# Designing a minibinder for a YokE-like PH domain-containing protein

The target is a YokE-like PH domain-containing protein from Pseudomonadota.

Target sequence: MFDFKNASKEELEREYKRIAKECGDDTFFTKKELNHLPSALMEMEQVIAFSSGLMDNNTWLIVLTDRRILFLDKGMFFGLKQTAIPINKVNAVSGKTGMILGAIEISDGHATRKIKNVPKATVLHFVNKVQETIPPFHSEVQHLM

Starting binder: SPKEQITELLKENIDNPEMFAHVAKHVLKEGHLEIIIAFMKADKENGEKAAKILKELLKKVEDPLIKKDIEMALKATS

Computed backbone of the complex, before any changes:
Amino acid sequence: MFDFKNASKEELEREYKRIAKECGDDTFFTKKELNHLPSALMEMEQVIAFSSGLMDNNTWLIVLTDRRILFLDKGMFFGLKQTAIPINKVNAVSGKTGMILGAIEISDGHATRKIKNVPKATVLHFVNKVQETIPPFHSEVQHLM
Amino acid sequence: SPKEQITELLKENIDNPEMFAHVAKHVLKEGHLEIIIAFMKADKENGEKAAKILKELLKKVEDPLIKKDIEMALKATS
Repeated sequence: MFDFKNASKEELEREYKRIAKECGDDTFFTKKELNHLPSALMEMEQVIAFSSGLMDNNTWLIVLTDRRILFLDKGMFFGLKQTAIPINKVNAVSGKTGMILGAIEISDGHATRKIKNVPKATVLHFVNKVQETIPPFHSEVQHLM
Repeated sequence: SPKEQITELLKENIDNPEMFAHVAKHVLKEGHLEIIIAFMKADKENGEKAAKILKELLKKVEDPLIKKDIEMALKATS
């Protein structure tokens, strides 16, 4: 377990590189964006996976944590906007790979967010990590299994 | 077709320099330098925009194979 919120810049850079390597691509994020990310996290919240892409004509950093999927807008003039989907509100996640880039769709039961131009190497990994992080339907499903 | 799909992806992003650089880097990673050169030659305005973006990308890229491809694209279209 890594203390993202209180880690030094050097510790953060090492941890972000480790996560990016697991995702199969170089991070699309600037140092400024990555250094901002801890301020958006809850205490001891764990970053699990990154991705990025185009959504609603803006470029977004997409972060899977142990608690939520966090969207950070890379808008240059107004700083980072952020929104989140609590992980227990995620209904579905899917991915599609093209020749060069892919797409991810995330549904929370009210809307489907469609992210385009996602680095091809990150699509399947990100989708699988989201599926692994969604809380299982423990009490009822486990009794039936 | 591969050429048509990649060309459309480049066209869709030419007016977003950050996203175009991102797309171009991945197009080069997949071995499609010829498609980038053809895209830059097909339209003067797009070629000039792409060249400007690729010159900036060249400063940031660390992979020597990608650097060489960018240099070749800029030389072929100068």

All structures and binding outcomes here are computational predictions, not measurements.

## Candidate 1

What does p.Asn16Leu, in the loop after the binder's first helix, do to binding?

Result: The swap is expected to enhance affinity and joins the running best. Asn16 only grazes target Thr59, whereas leucine packs against target Leu54, probably helping to bury that nonpolar side chain.

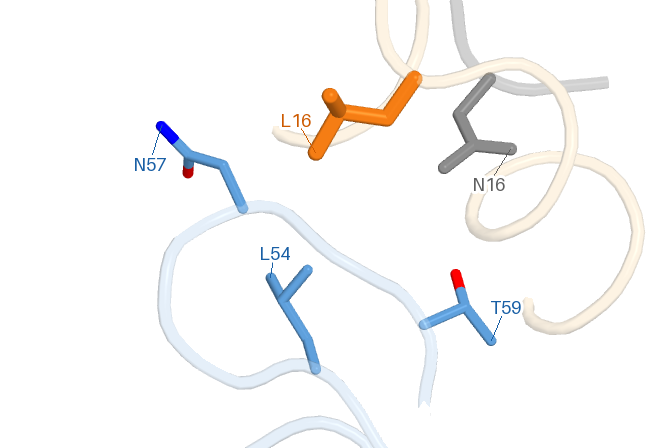
Position 16 in p.Asn16Leu, with the old side chain gray, the new one orange, and target Leu54, Asn57 and Thr59 blue. These views use one predicted model apiece and draw its polar contacts as dashes; the text goes by what most predictions agree on, which may be fewer bonds.

## Candidate 2

How does p.His26Gln, in the binder's second helix, fare?

Result: It ranks lower than the running best. Histidine rests on target Leu101 and Pro119, while glutamine here keeps only Leu101. Losing the proline contact may be the cost.

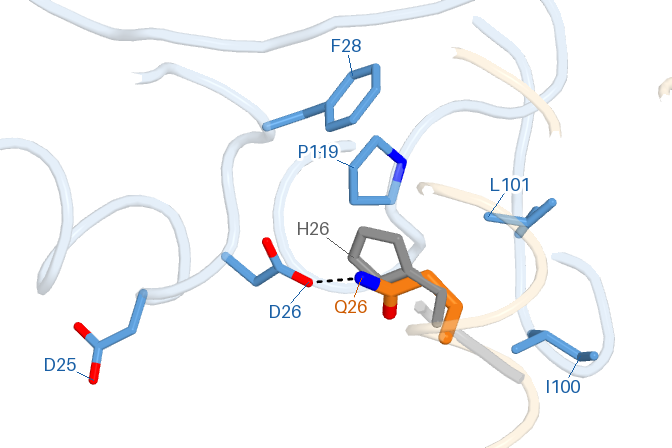
Swap p.His26Gln near target Leu101 and Pro119.

## Candidate 3

What follows from p.His26Ile with p.Val27Ile, both in helix 2?

Result: The pair is predicted to bind more weakly. Ile26 adds target Phe28 and Ile100 to histidine's partners, and residue 27 skims target Ile100 either way. However, binder Val23 leaves target Leu101, and binder Glu30 loses its salt bridge to target Lys120. These losses may outweigh the added packing.

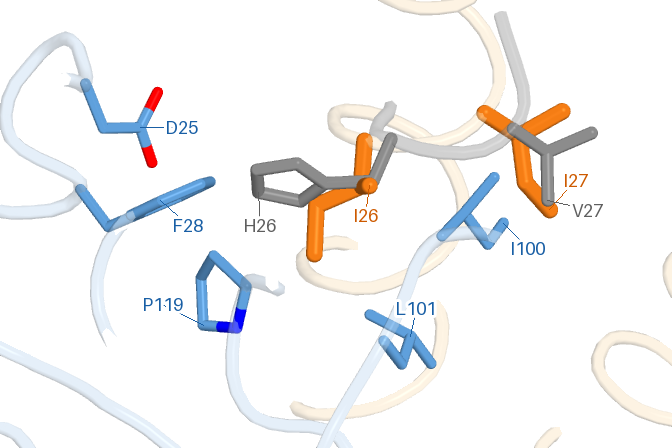
Swaps p.His26Ile and p.Val27Ile near target Phe28, Ile100, Leu101 and Pro119.

## Candidate 4

What happens with p.Asn13Ser in helix 1 and p.Glu30Asp in helix 2?

Result: The predicted loss is large, and the binder cannot be placed reliably. Asn13 normally hydrogen-bonds to target Asn117, while Glu30 touches target Ile100 and pairs with Lys120. Shorter side chains might fall short of these partners, but neither swap can be singled out.

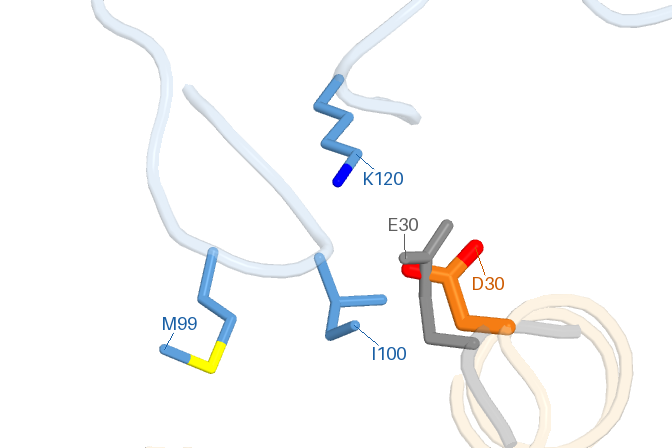
Swap p.Glu30Asp near target Met99, Ile100 and Lys120.

## Candidate 5

How does p.Ile36Val, in helix 3, compare?

Result: Predicted affinity is essentially unchanged, and the running best stays. Neither side chain makes lasting contact with the target, so trimming a methyl group probably matters little.

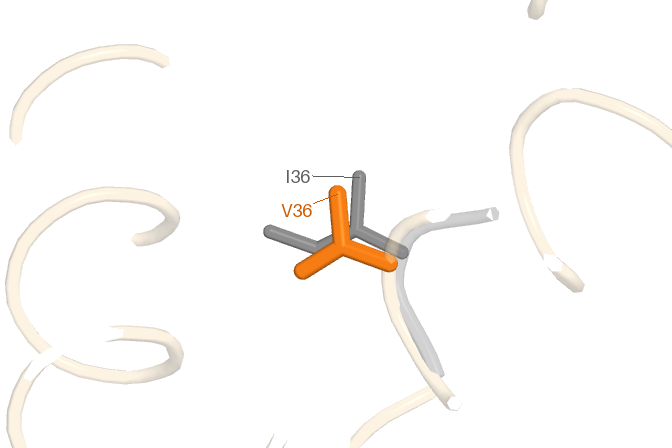
Swap p.Ile36Val, with no target residue close enough to draw.

## Candidate 6

What is the effect of p.Val23Lys in helix 2?

Result: It ranks far lower, with no trustworthy binding pose. Valine packs against target Leu101. Lysine likely brings a long, charged side chain into a nonpolar spot where shedding water is costly.

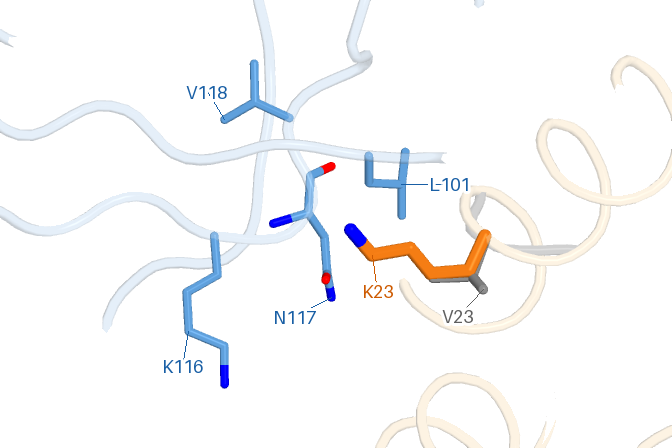
Swap p.Val23Lys, overlaid on the earlier design's pose, near target Leu101, Asn117 and Val118.

## Candidate 7

How do p.His22Gln, p.His26Gln and p.Glu30Ser act together along helix 2?

Result: A predicted gain makes this the running best. Gln22 keeps histidine's packing on target Phe28 and Pro119 and its hydrogen bond to the Asn117 backbone, adding one to Ser52. Gln26 now retains target Leu101 and Pro119 and hydrogen-bonds to Asp25. Ser30 gives up the salt bridge to target Lys120.

The new hydrogen bonds may explain the gain, though no single swap earns the credit. Since p.His26Gln alone ranks lower, its effect seems to depend on its neighbors.

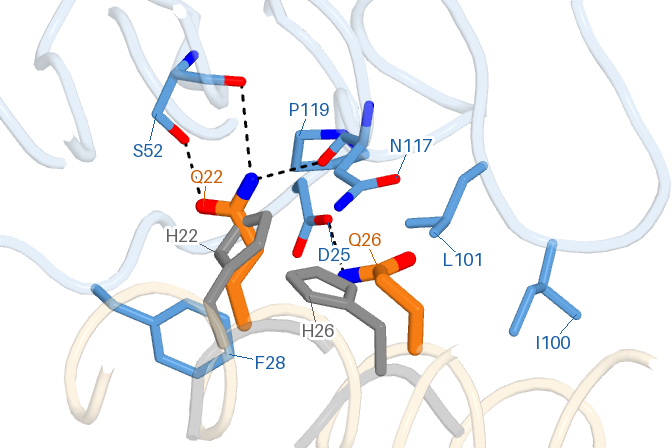
Swaps p.His22Gln and p.His26Gln near target Asp25, Ser52, Asn117 and Pro119.

## Candidate 8

Where does p.Ile6Lys in helix 1, combined with p.Gln22His, leave the design?

Result: It is predicted to bind much more weakly, and no dependable pose emerges. Lysine puts a charge where Ile6 packs on target Met99, and Gln22's hydrogen bond to target Ser52 may go too. Earlier designs dock with His22, which makes lysine the likelier cause.

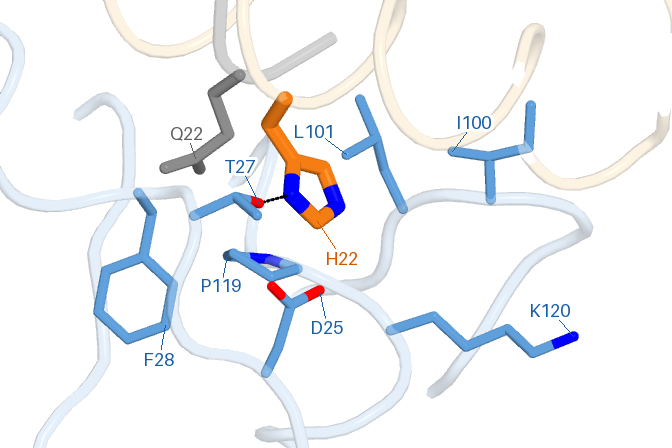
Swap p.Gln22His near target Phe28, Leu101 and Pro119.

## Candidate 9

What comes of p.Asn13Tyr in helix 1, p.Glu18Thr in helix 2 and p.Glu62Gln in a loop?

Result: The set is expected to reduce affinity sharply. Tyr13 firms up asparagine's faint contacts with target Leu54 and Asn117, Thr18 still touches target Thr59 and Lys74, and residue 62 stays peripheral. Binder Leu9 loses target Leu101, and binder Asp63 nears the like-charged target Asp26. Those changes may contribute, but hardly explain so large a drop.

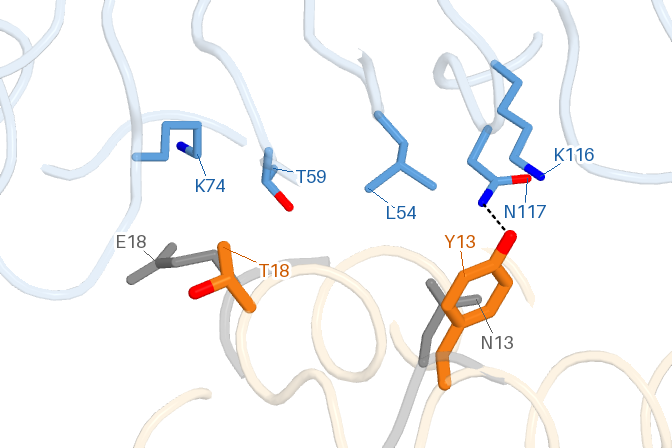
Swaps p.Glu18Thr and p.Asn13Tyr near target Leu54, Thr59, Lys74 and Asn117.

## Candidate 10

How does the binder respond to p.Asn13Ser with p.Gln22Arg?

Result: This candidate ranks lower. Ser13 drops asparagine's light contact with target Leu54 and Asn117. Arg22 keeps glutamine's hydrogen-bond partners and adds a salt bridge to target Asp26. Yet binder Glu18 leaves target Thr59 and binder Gln26 leaves target Pro119, so arginine's bulk may disturb its neighbors.

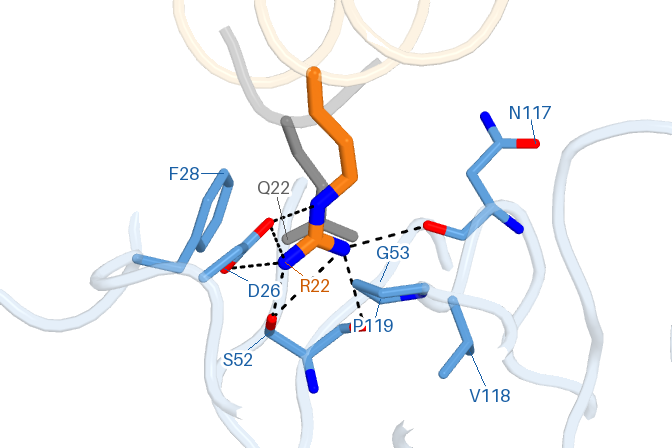
Swap p.Gln22Arg near target Asp26, Phe28, Ser52 and Asn117.

## Candidate 11

What do p.Ile6Leu, p.Lys29Arg and p.Ser30Met do across the first two helices?

Result: They bring a large predicted loss. Leu6 and Met30 both pack on target Ile100, and Arg29 extends lysine's salt bridging from target Asp25 to Asp26 as well. Meanwhile, binder Gln26 trades target Leu101 and Pro119 for Ile100, and binder Val27 loses Ile100. Crowding there may unseat helix 2.

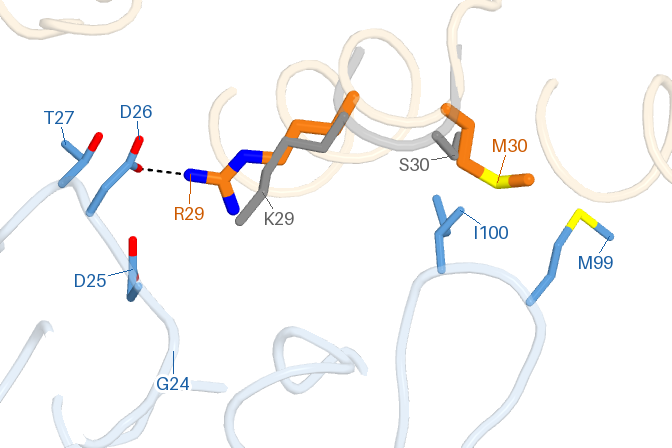
Swaps p.Lys29Arg and p.Ser30Met near target Asp25, Asp26 and Ile100.

## Candidate 12

What is the outcome of p.Ile6Ala in helix 1 with p.Met19Ile and p.Lys25Tyr in helix 2?

Result: Binding is predicted to be weaker. Ala6 loses target Met99, and Ile19 only brushes target Leu54, Thr59 and Asn117, where methionine packs closely. Tyr25 exchanges salt bridges to target Asp25 and Asp26 for a hydrogen bond to Asp26 and packing on Phe28 and Phe29. The pose shifts, and the new aromatic contacts apparently fail to compensate.

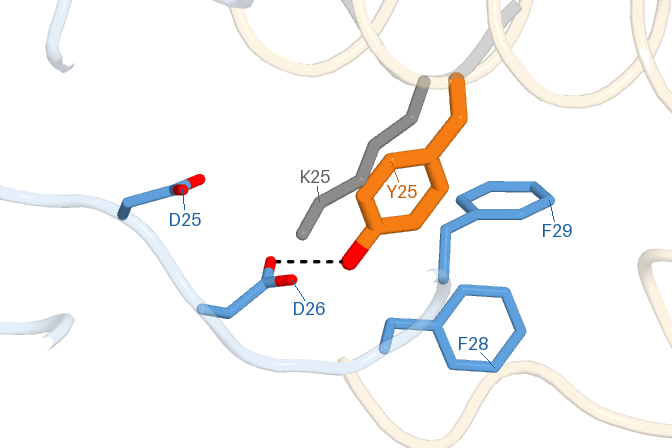
Swap p.Lys25Tyr near target Asp25, Asp26, Phe28 and Phe29.

## Candidate 13

How does the combination of p.Leu16Asn, p.Gln22Arg and p.Ser30Glu rank?

Result: It ranks far lower. Residue 16 touches the target only lightly before and after, Arg22 still hydrogen-bonds to target Ser52 and Asn117, and Glu30 regains target Lys120. Binder Gln26, however, loses target Leu101 and Pro119. This echoes candidate 10 and casts suspicion on arginine, though undoing p.Asn16Leu may also hurt.

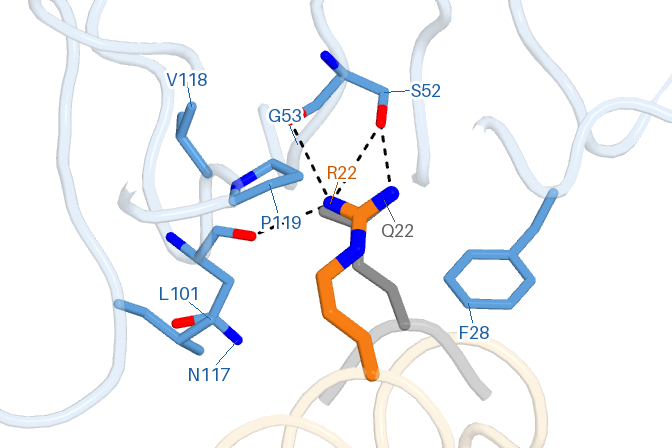
Swap p.Gln22Arg near target Ser52, Leu101, Asn117 and Pro119.

## Candidate 14

What does p.Met19Gln do on its own?

Result: The swap is expected to reduce affinity. Methionine lies across target Gly53, Leu54, Thr59 and Asn117. Glutamine hydrogen-bonds to Thr59 and Asn117 but packs only on Leu54, and binder Glu18 loses target Thr59 and Lys74. With candidate 12, this suggests a preference for an unbranched, nonpolar side chain.

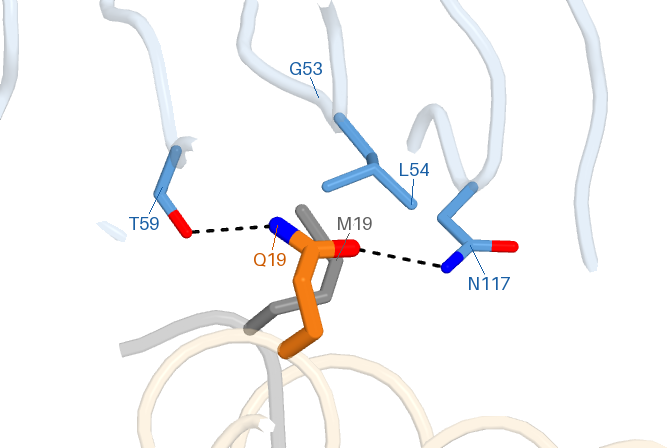
Swap p.Met19Gln near target Gly53, Leu54, Thr59 and Asn117.

## Candidate 15

What about p.Ala21Trp in helix 2?

Result: There is a predicted loss. Neither alanine nor tryptophan touches the target consistently, so the contacts offer no explanation.

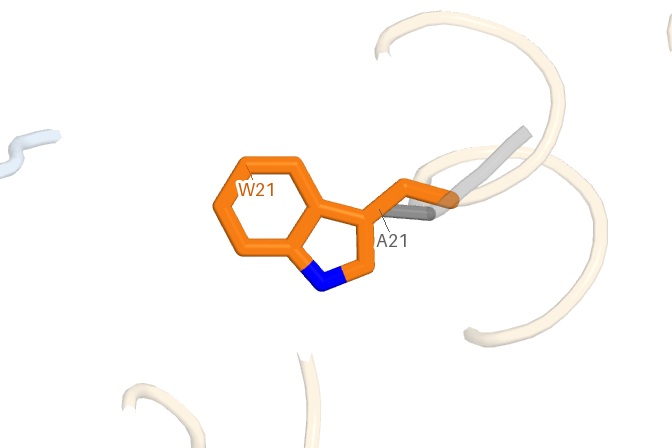
Swap p.Ala21Trp, with no target residue near enough to show.

## Candidate 16

What do p.Lys25Thr and p.Val27Ile, both in helix 2, produce?

Result: The pair is predicted to bind more tightly and is carried forward. Thr25 gives up salt bridges to target Asp25 and Asp26 and packs on target Thr27, while Ile27 keeps valine's contact with target Ile100. Binder Gln26 gains a hydrogen bond to target Thr27, and binder Leu16 and Val23 regain target Leu54 and Leu101, respectively. The helix may sit more snugly, but the swaps' contributions cannot be separated.

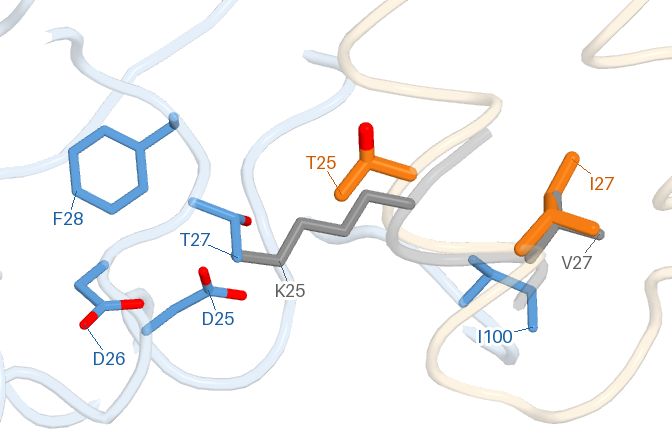
Swaps p.Lys25Thr and p.Val27Ile near target Asp25, Asp26, Thr27 and Ile100.

## What the target wants

Candidate 16 is the overall best, ranking far higher than the start with a confidently modelled interface. It carries p.Asn16Leu, p.His22Gln, p.Lys25Thr, p.His26Gln, p.Val27Ile and p.Glu30Ser.

Final binder: SPKEQITELLKENIDLPEMFAQVATQILKSGHLEIIIAFMKADKENGEKAAKILKELLKKVEDPLIKKDIEMALKATS

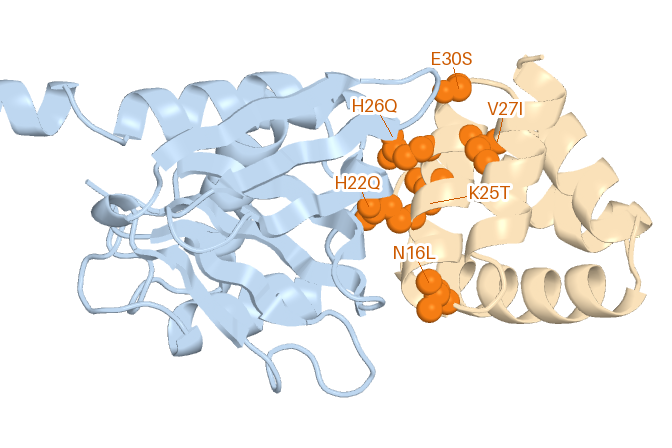
The final complex, with the target pale blue, the binder pale orange and side chains that differ from the start as orange spheres.

The predictions favor nonpolar side chains on two target patches. Binder Ile6, Leu9, Val23 and Ile27 cover target Met99, Ile100 and Leu101, while binder Leu16 and Met19 cover the area around target Leu54.

They also favor neutral hydrogen-bonding residues. Binder Asn13 and Gln22 engage target Asn117, with Gln22 also reaching Ser52. Binder Gln26, favored only alongside other swaps, links target Asp25 and Thr27 while resting on Leu101 and Pro119. Small residues suffice at binder positions 25 and 30, with Lys29 keeping a salt bridge to target Asp25.

In the binder, the predictions argue against lysine at 23, glutamine at 19 and tryptophan at 21. More tentatively, they disfavor lysine at 6, arginine at 22 and added contacts that pull Gln26 off target Pro119.